The target was a sulfurtransferase from Gammaproteobacteria, possibly a single domain of the full protein. The site was a mostly helical surface that combined acidic side chains with a hydrophobic patch, bordered by a lysine-bearing loop.

Target sequence: MVLQLDDSGYLNDLEDWDEGTAYQLAQLESIQLTEEHWELIELARLYYVEFDHAPAMRPLVKWVKQIAGPKKGNSIYLHKLFPVSPAKQLARISGLPKPTKCL

Starting nanobody (VHH) sequence: EVQLLESGGGEVQPGGSLRLSCAASGFTISGYLSSWYRQAPGKQREWVSTITSGGTPDYAESVKGRFTISRDNAKNTLYLQMSSLRAEDTAVYYCATIVRSSPGDWGYVSLYWGQGTLVTVKP

Computed backbone of the complex, before any changes:
């Protein structure tokens, strides 16, 4: 399947996202998806279901901390898995829109 | 179809122990992130502990060293072993699990909650 992305690397149609698309998006970011990455993808997509937007970095850290604990809910852990820009990379790979600040 | 059922709550003296169970049905609990939360009367629900799909536990600072989260895949059950209980541990305890809507479908996730089990630590 050919990815249809905007200029910032986000899917044009979020409803086209599936597991195969996530691997393709991760390849573009030079990321090999592991179980730890998939846990964060699930959390990001759950956030989107709850709040109807993708989390920026501070809300993302708080969300991961609240659900998976402080060992994973911190900037160091997120940058380990998504080294360039965790909130943006996670949103792109998760098939979510560009993160927005929500307070 | 997907259900989480907590049990094991009850009354206990300070310093006592309880083991909470969360029996899962409609899905296999292994491979999913599961958590315990609690809510004391008049308080907001607070996070207690999480075990990741890979089996890594983490705990709120207030319970660290006293509570242990675990999973028994053969029984399809999540546990919270509580020891050295204190009056401030009195709450309704809830389990929650992030479940994919179907096996192998990573695109559709839901958070499921149990109905809760009451733990009372008597003064």
């Amino acid at each position: 399947m050919v990815l249809q992305l905007d200029d910032s690397g986000y899917l044009n149609d979020l409803e086209d996202w599936d597991e195969g698309t996530a691997y393709q998006l991760a390849q573009l970011e030079s990321i090999q998806l592991t179980e730890e990455h998939w846990e964060l993808i699930e959390l990001a997509r759950l956030y989107y279901v709850e709040f109807d937007h993708a989390p920026a970095m501070r809300p993302l850290v708080k969300w991961v901390k609240q659900i998976a604990g402080p060992k994973k809910g911190n900037s160091i852990y997120l940058h380990k898995l998504f080294p360039v820009s965790p909130a943006k990379q996670l949103a792109r790979i998760s098939g979510l829109p560009k993160p927005t600040k929500c307070l | 179809e997907v259900q989480l059922l907590e049990s094991g709550g009850g009354e206990v003296q300070p310093g006592g122990s309880l083991r909470l169970s969360c029996a899962a049905s409609g899905f296999t609990i292994s491979g999913y992130l599961s958590s315990w939360y609690r809510q004391a009367p008049g308080k907001q629900r607070e996070w207690v502990s999480t075990i990741t799909s890979g089996g890594t536990p983490d705990y709120a600072e207030s319970v660290k060293g006293r509570f242990t989260i675990s999973r028994d895949n053969a029984k399809n059950t999540l546990y919270l072993q509580m020891s050295s209980l204190r009056a401030e541990d009195t709450a309704v305890y809830y389990c929650a699990t992030i479940v994919r809507s179907s096996p192998g479908d990573w695109g559709y996730v839901s958070l499921y909650w149990g109905q809760g089990t009451l733990v009372t630590v008597k003064p």

Residues were numbered sequentially along each chain, without an antibody numbering scheme. In the starting design, the binder's CDR3 lay against target W17, E19, W38, E42, R45 and L46. CDR2 reached target E39 and the stretch from I67 to K72, while CDR1 and framework residues met target Q66 to P70.

All structures and binding changes came from computational prediction, and none was measured. Each step made one mutation in the running best and was compared with it.

## Step 1: position 58

Mutating D to S at position 58, in CDR2, was predicted to impair binding. The aspartate had rested against target K71 and hydrogen-bonded to its backbone. The serine variant could not be placed reliably, so the loss of this hold on the loop was only a possible cause.

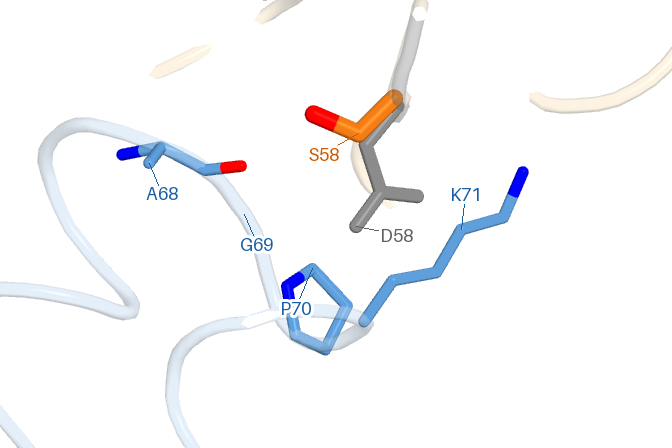
D to S at position 58 near target G69, P70 and K71, with the old side chain in gray, the new one in orange and target residues in blue. Here and below, any dashes link polar atoms that lie close in one sampled model; only those that persist from model to model count as bonds in the text.

## Step 2: position 106

In CDR3, W to Y at position 106 was predicted to improve binding, and the variant became the running best. The tryptophan had packed against target W17, E19, W38 and E42 and formed a hydrogen bond with E19. The smaller tyrosine made no consistent contact at this stage, so the contacts did not explain the gain.

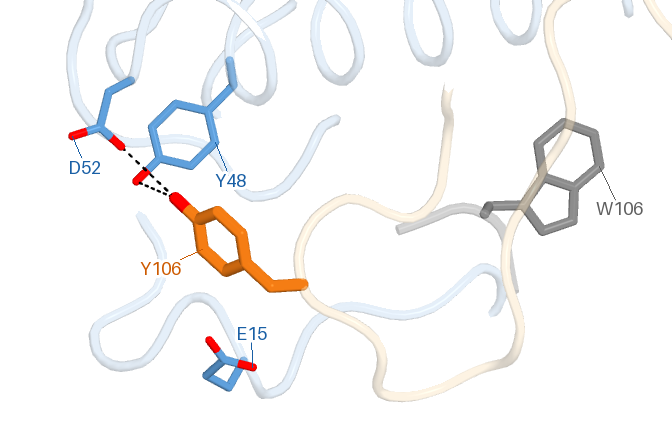
W to Y at position 106, with the old binder laid onto the new pose beside target E15, Y48 and D52.

## Step 3: position 109

Predicted binding was impaired by V to I at position 109, in CDR3. Valine had lain against target R45 and L46, whereas isoleucine met E42 and R45. Binder T52 also lost its hydrogen bond and packing with target E39. The extra carbon may have shifted the binder slightly on the helical surface.

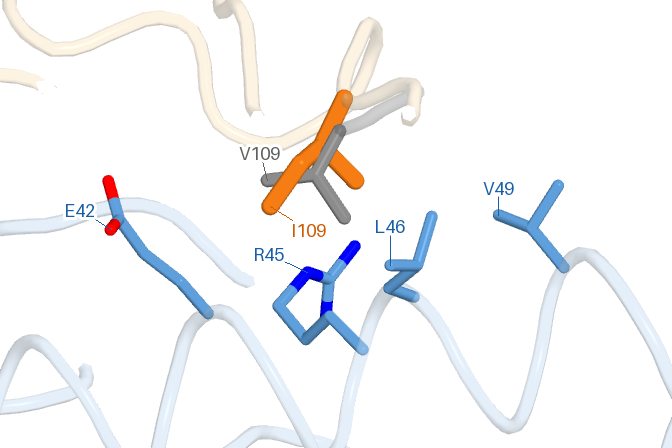
V to I at position 109 beside target E42, R45, L46 and V49.

## Step 4: position 100

The CDR3 mutation R to K at position 100 was predicted to impair binding severely. Arginine had formed a salt bridge with target E42, and the lysine variant gave no dependable pose. Because the positive charge was retained, the result suggested that arginine's reach or its flat, hydrogen-bonding guanidinium group also mattered.

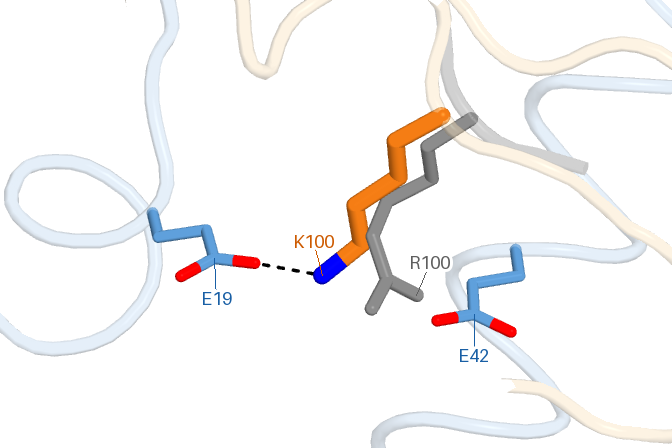
R to K at position 100 with target E19 and E42.

## Step 5: position 106

Changing Y to F at position 106 impaired predicted binding. Phenylalanine made a backbone hydrogen bond to target R45, where tyrosine had lacked a steady partner, so the contacts did not account for the decline. The two side chains differ only by a hydroxyl, which hinted that a polar edge on the ring was useful.

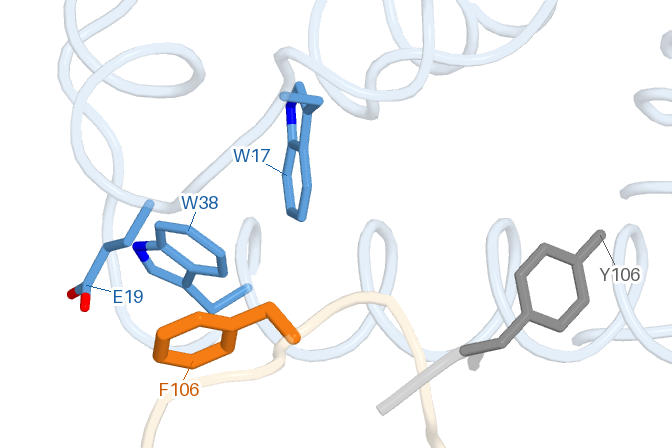
Y to F at position 106 near target W17, E19 and W38.

## Step 6: position 100

R to Y at position 100 was predicted to impair binding greatly. A neutral ring could not reproduce the salt bridge to target E42, and the variant's placement was uncertain. Together with the lysine result, this pointed to a need for both the charge and the shape of arginine.

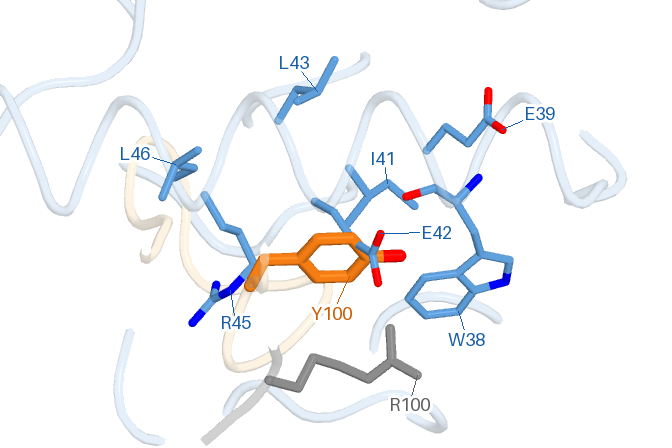
R to Y at position 100, overlaid on the earlier pose among target W38, E39, E42 and L46.

## Step 7: position 107

G to A at position 107, in CDR3, improved predicted binding and was carried forward. Glycine had only grazed target R45, and alanine lightly touched both R45 and V49. Elsewhere, binder W47 gained packing with target Q66, as did binder D58 with target G69. With so little direct contact, the methyl group may have helped mainly by restricting the flexibility of CDR3.

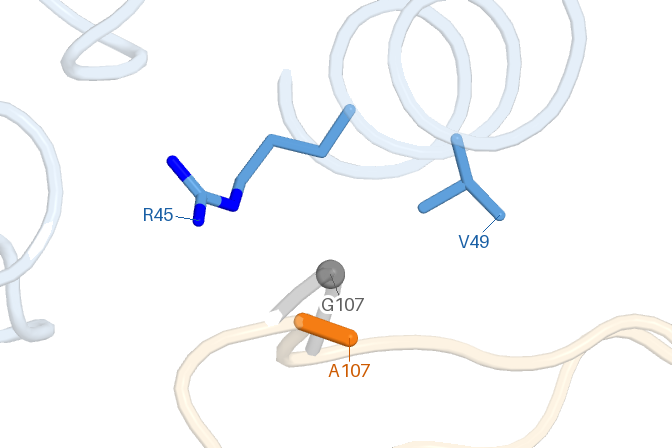
G to A at position 107 beside target R45 and V49.

## Step 8: position 58

On the new running best, D to S at position 58 was predicted to impair binding sharply. The aspartate had by then lain along target G69, P70 and K71, still hydrogen-bonded to the K71 backbone. The shorter serine may have been unable to support this arrangement, although no trustworthy pose was available to confirm it.

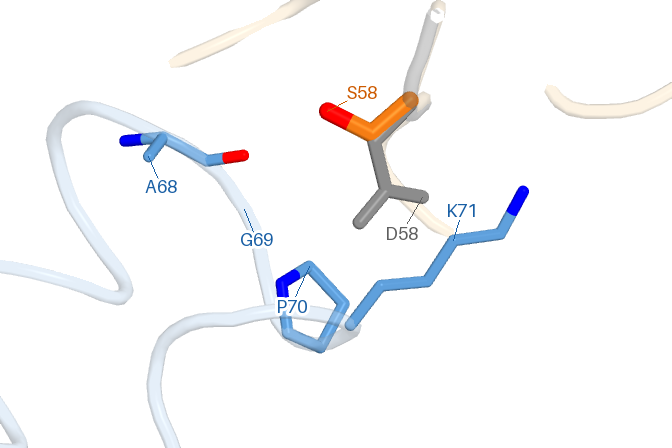
D to S at position 58, overlaid on the earlier pose along target A68 to K71.

## Step 9: position 58

A large impairment of binding was predicted for D to G at position 58. Glycine left no side chain to rest on target G69, P70 and K71, and it may also have loosened CDR2. The modelled complex was too uncertain to separate these effects.

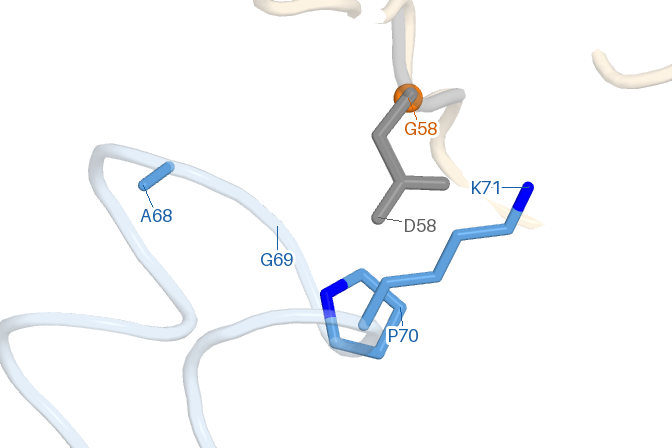
D to G at position 58 with target A68, G69, P70 and K71.

## Step 10: position 58

D to H at position 58 strongly impaired predicted binding. The variant had no reliable pose to compare with the aspartate's contacts along target G69 to K71. Since smaller and larger replacements had both fared poorly, this running best appeared to favor a compact, acidic group beside the lysine-bearing loop.

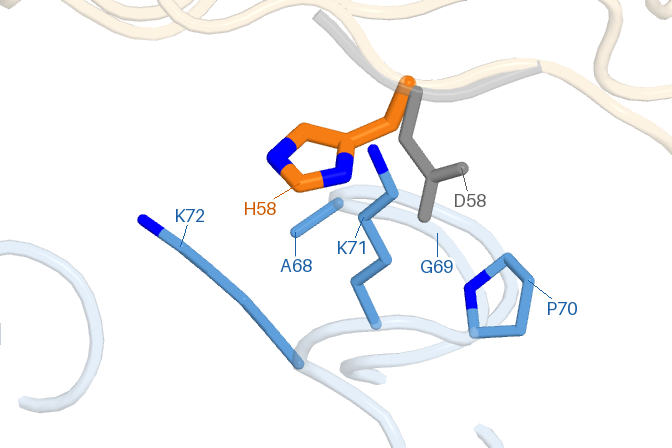
D to H at position 58, overlaid on the earlier pose along target A68 to K72.

## Step 11: position 111

L to Y at position 111, in CDR3, left predicted binding essentially unchanged, and leucine was retained. Both side chains packed against target L46, and binder I98 gained contact with target L43. The ring apparently covered the hydrophobic patch about as well as leucine had.

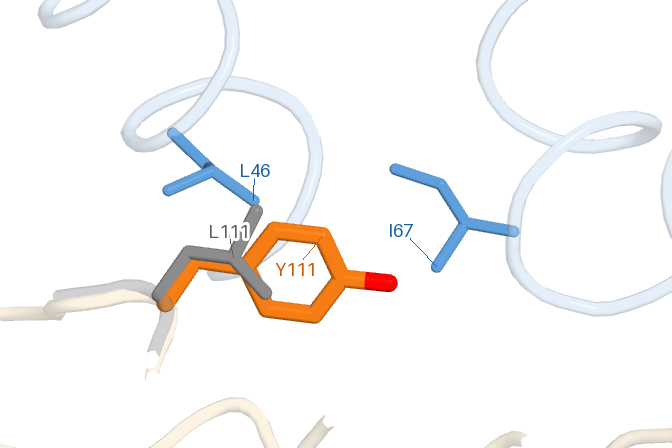
L to Y at position 111 near target L46 and I67.

## Step 12: position 54

In CDR2, G to K at position 54 was predicted to impair binding substantially. Glycine had made only glancing contact with target E39, while lysine packed against target E35 and E36 and formed a salt bridge with E36. These seemingly favorable contacts did not explain the result. One possibility was that the CDR2 turn relied on a backbone conformation most accessible to glycine.

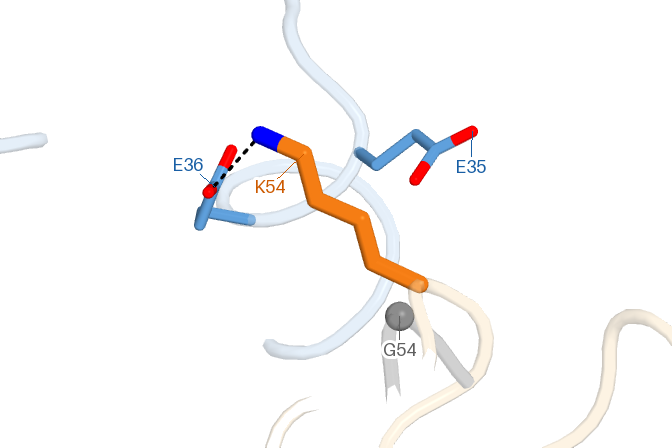
G to K at position 54 beside target E35 and E36.

## Step 13: position 111

Little change in binding was predicted for L to W at position 111, and the running best stayed as it was. Tryptophan kept the contact with target L46 and extended to I67. As with tyrosine, the added bulk brought no clear benefit, suggesting that covering L46 was sufficient.

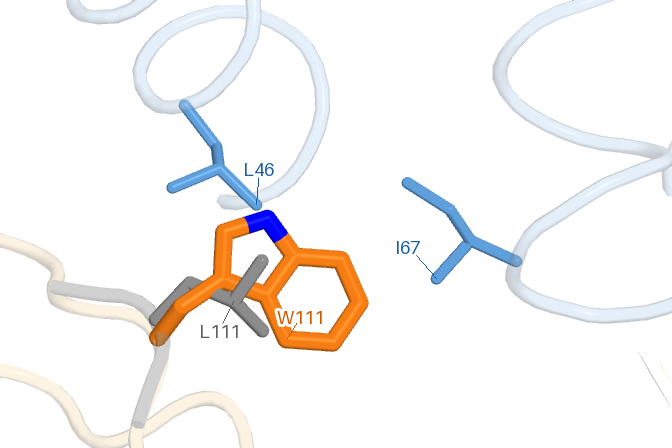
L to W at position 111 with target L46 and I67.

## Step 14: position 50

Mutating T to R at position 50, in CDR2, was predicted to impair binding markedly. Threonine had hydrogen-bonded to the backbone of target I67 and sat against I67 and A68. The arginine variant could not be positioned with confidence. A long, charged side chain was probably hard to accommodate where the chains approached so closely.

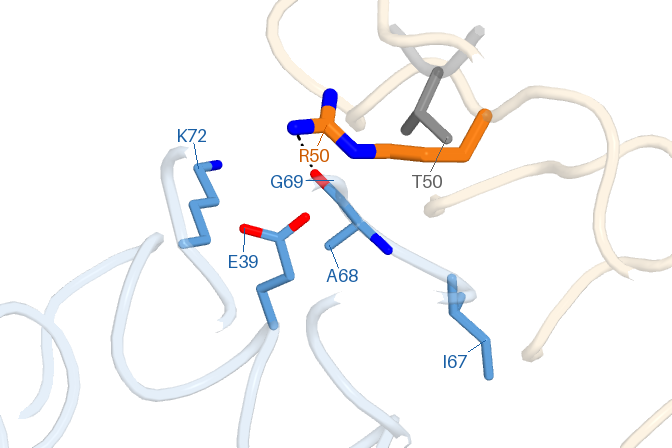
T to R at position 50 among target E39, I67, A68, G69 and K72.

## Step 15: position 109

V to P at position 109 was predicted to improve binding, giving a new running best. Proline kept valine's packing with target R45 and L46 but not with E42. Binder G54 gained a backbone hydrogen bond to target E35, while binder T52 lost its packing with target K72, and binder D58 with target G69 and P70. Proline may have stiffened CDR3 in a suitable shape without adding the bulk of isoleucine.

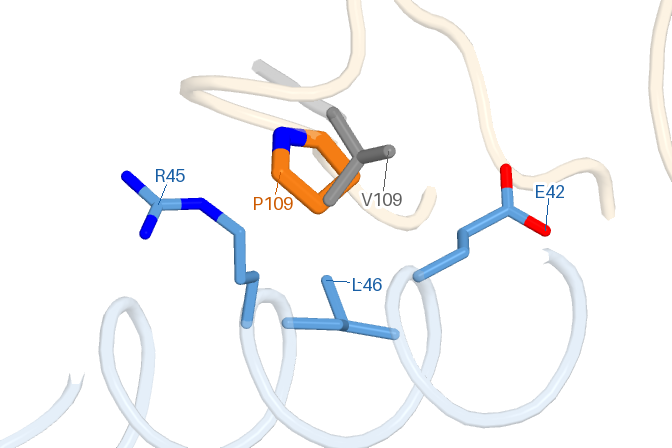
V to P at position 109 beside target E42, R45 and L46.

## Step 16: position 58

With binder P109 in place, D to S at position 58 was predicted to leave binding about the same, and it was not kept. The aspartate had packed against target K71 and formed a salt bridge with it. Serine merely brushed target A68, and binder Y37 lost its hydrogen bond to the target Q66 backbone. The contrast with steps 1 and 8 suggested that the proline-containing design depended less on position 58.

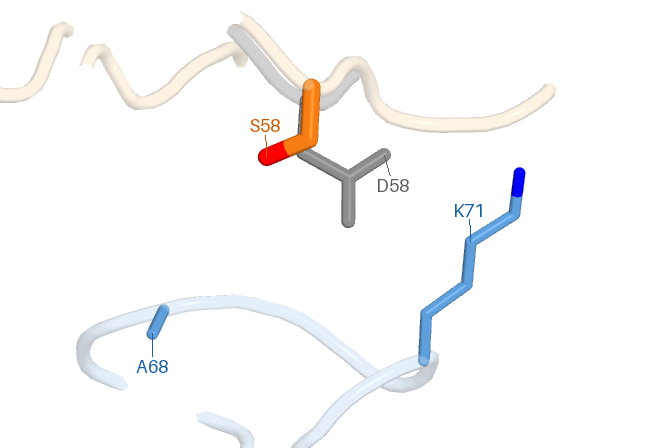
D to S at position 58 near target A68 and K71.

## Step 17: position 53

S to R at position 53, in CDR2, had no appreciable effect on predicted binding, so serine remained. A faint contact with target E35 became a salt bridge. The attraction may have been offset by the cost of immobilizing arginine and removing water from both charges.

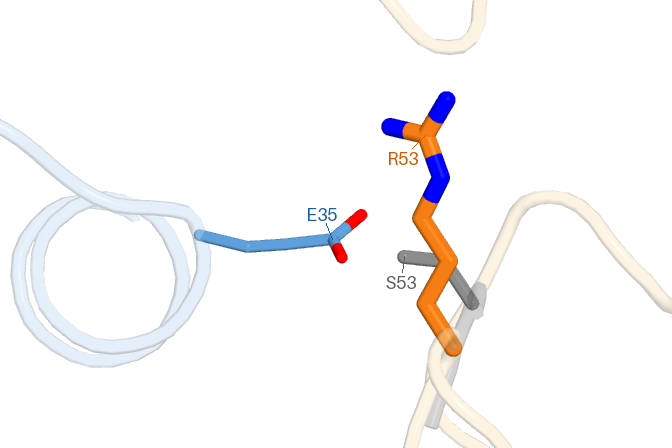
S to R at position 53 with target E35.

## Step 18: position 106

Y to D at position 106 was predicted to impair binding heavily. In the running best, tyrosine packed against target W17, E19, W38 and E42, with backbone hydrogen bonds to E19 and R45. Aspartate kept the bond to R45 but lost that packing and lay against the like-charged target D18.

Binder A107 also lost its backbone hydrogen bond to target R45, and binder I98 moved from target E42 to L43. New contacts, including a salt bridge from binder R100 to target E19, did not compensate. Loss of the ring and repulsion from an acidic surface were the likely causes.

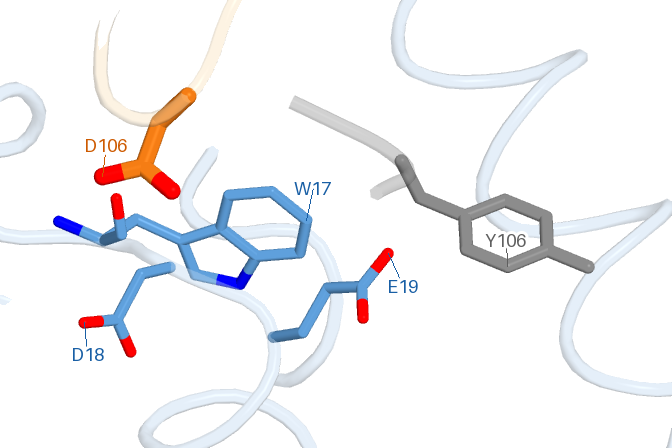
Y to D at position 106, with the old binder laid onto the new pose beside target W17, D18 and E19.

## The resulting design

The overall best design came from step 15 and carried W to Y at position 106, G to A at position 107 and V to P at position 109. It was predicted to bind far better than the start, and its interface was modelled with confidence.

Final nanobody sequence: EVQLLESGGGEVQPGGSLRLSCAASGFTISGYLSSWYRQAPGKQREWVSTITSGGTPDYAESVKGRFTISRDNAKNTLYLQMSSLRAEDTAVYYCATIVRSSPGDYAYPSLYWGQGTLVTVKP

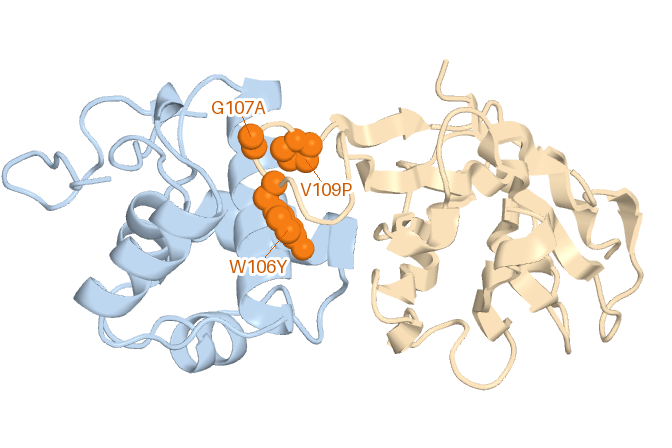
The whole final complex, with the target in pale blue, the binder in pale orange and the side chains that differ from the start as orange spheres.

Against this target, the predictions favored a CDR3 with arginine at position 100 to pair with target E42, and tyrosine at 106 to cover the surface around target W17 and W38. They also favored compact residues that limit flexibility, namely alanine at 107 and proline at 109, next to target R45. At position 111, leucine, tyrosine and tryptophan served about equally against target L46.

On the other side of the site, binder S35, Y37, W47 and T50 hydrogen-bonded to the target backbone at Q66 or I67, although only T50 was varied. The predictions supported keeping threonine at position 50, glycine at 54 and aspartate at 58 beside target K71, with serine tolerated at 58 only once P109 was present. They disfavored long basic side chains at 50 and 54, lysine or tyrosine at 100, phenylalanine and especially aspartate at 106, and extra bulk at 109. Although much of the site was acidic, adding salt bridges from CDR2 brought no predicted gain.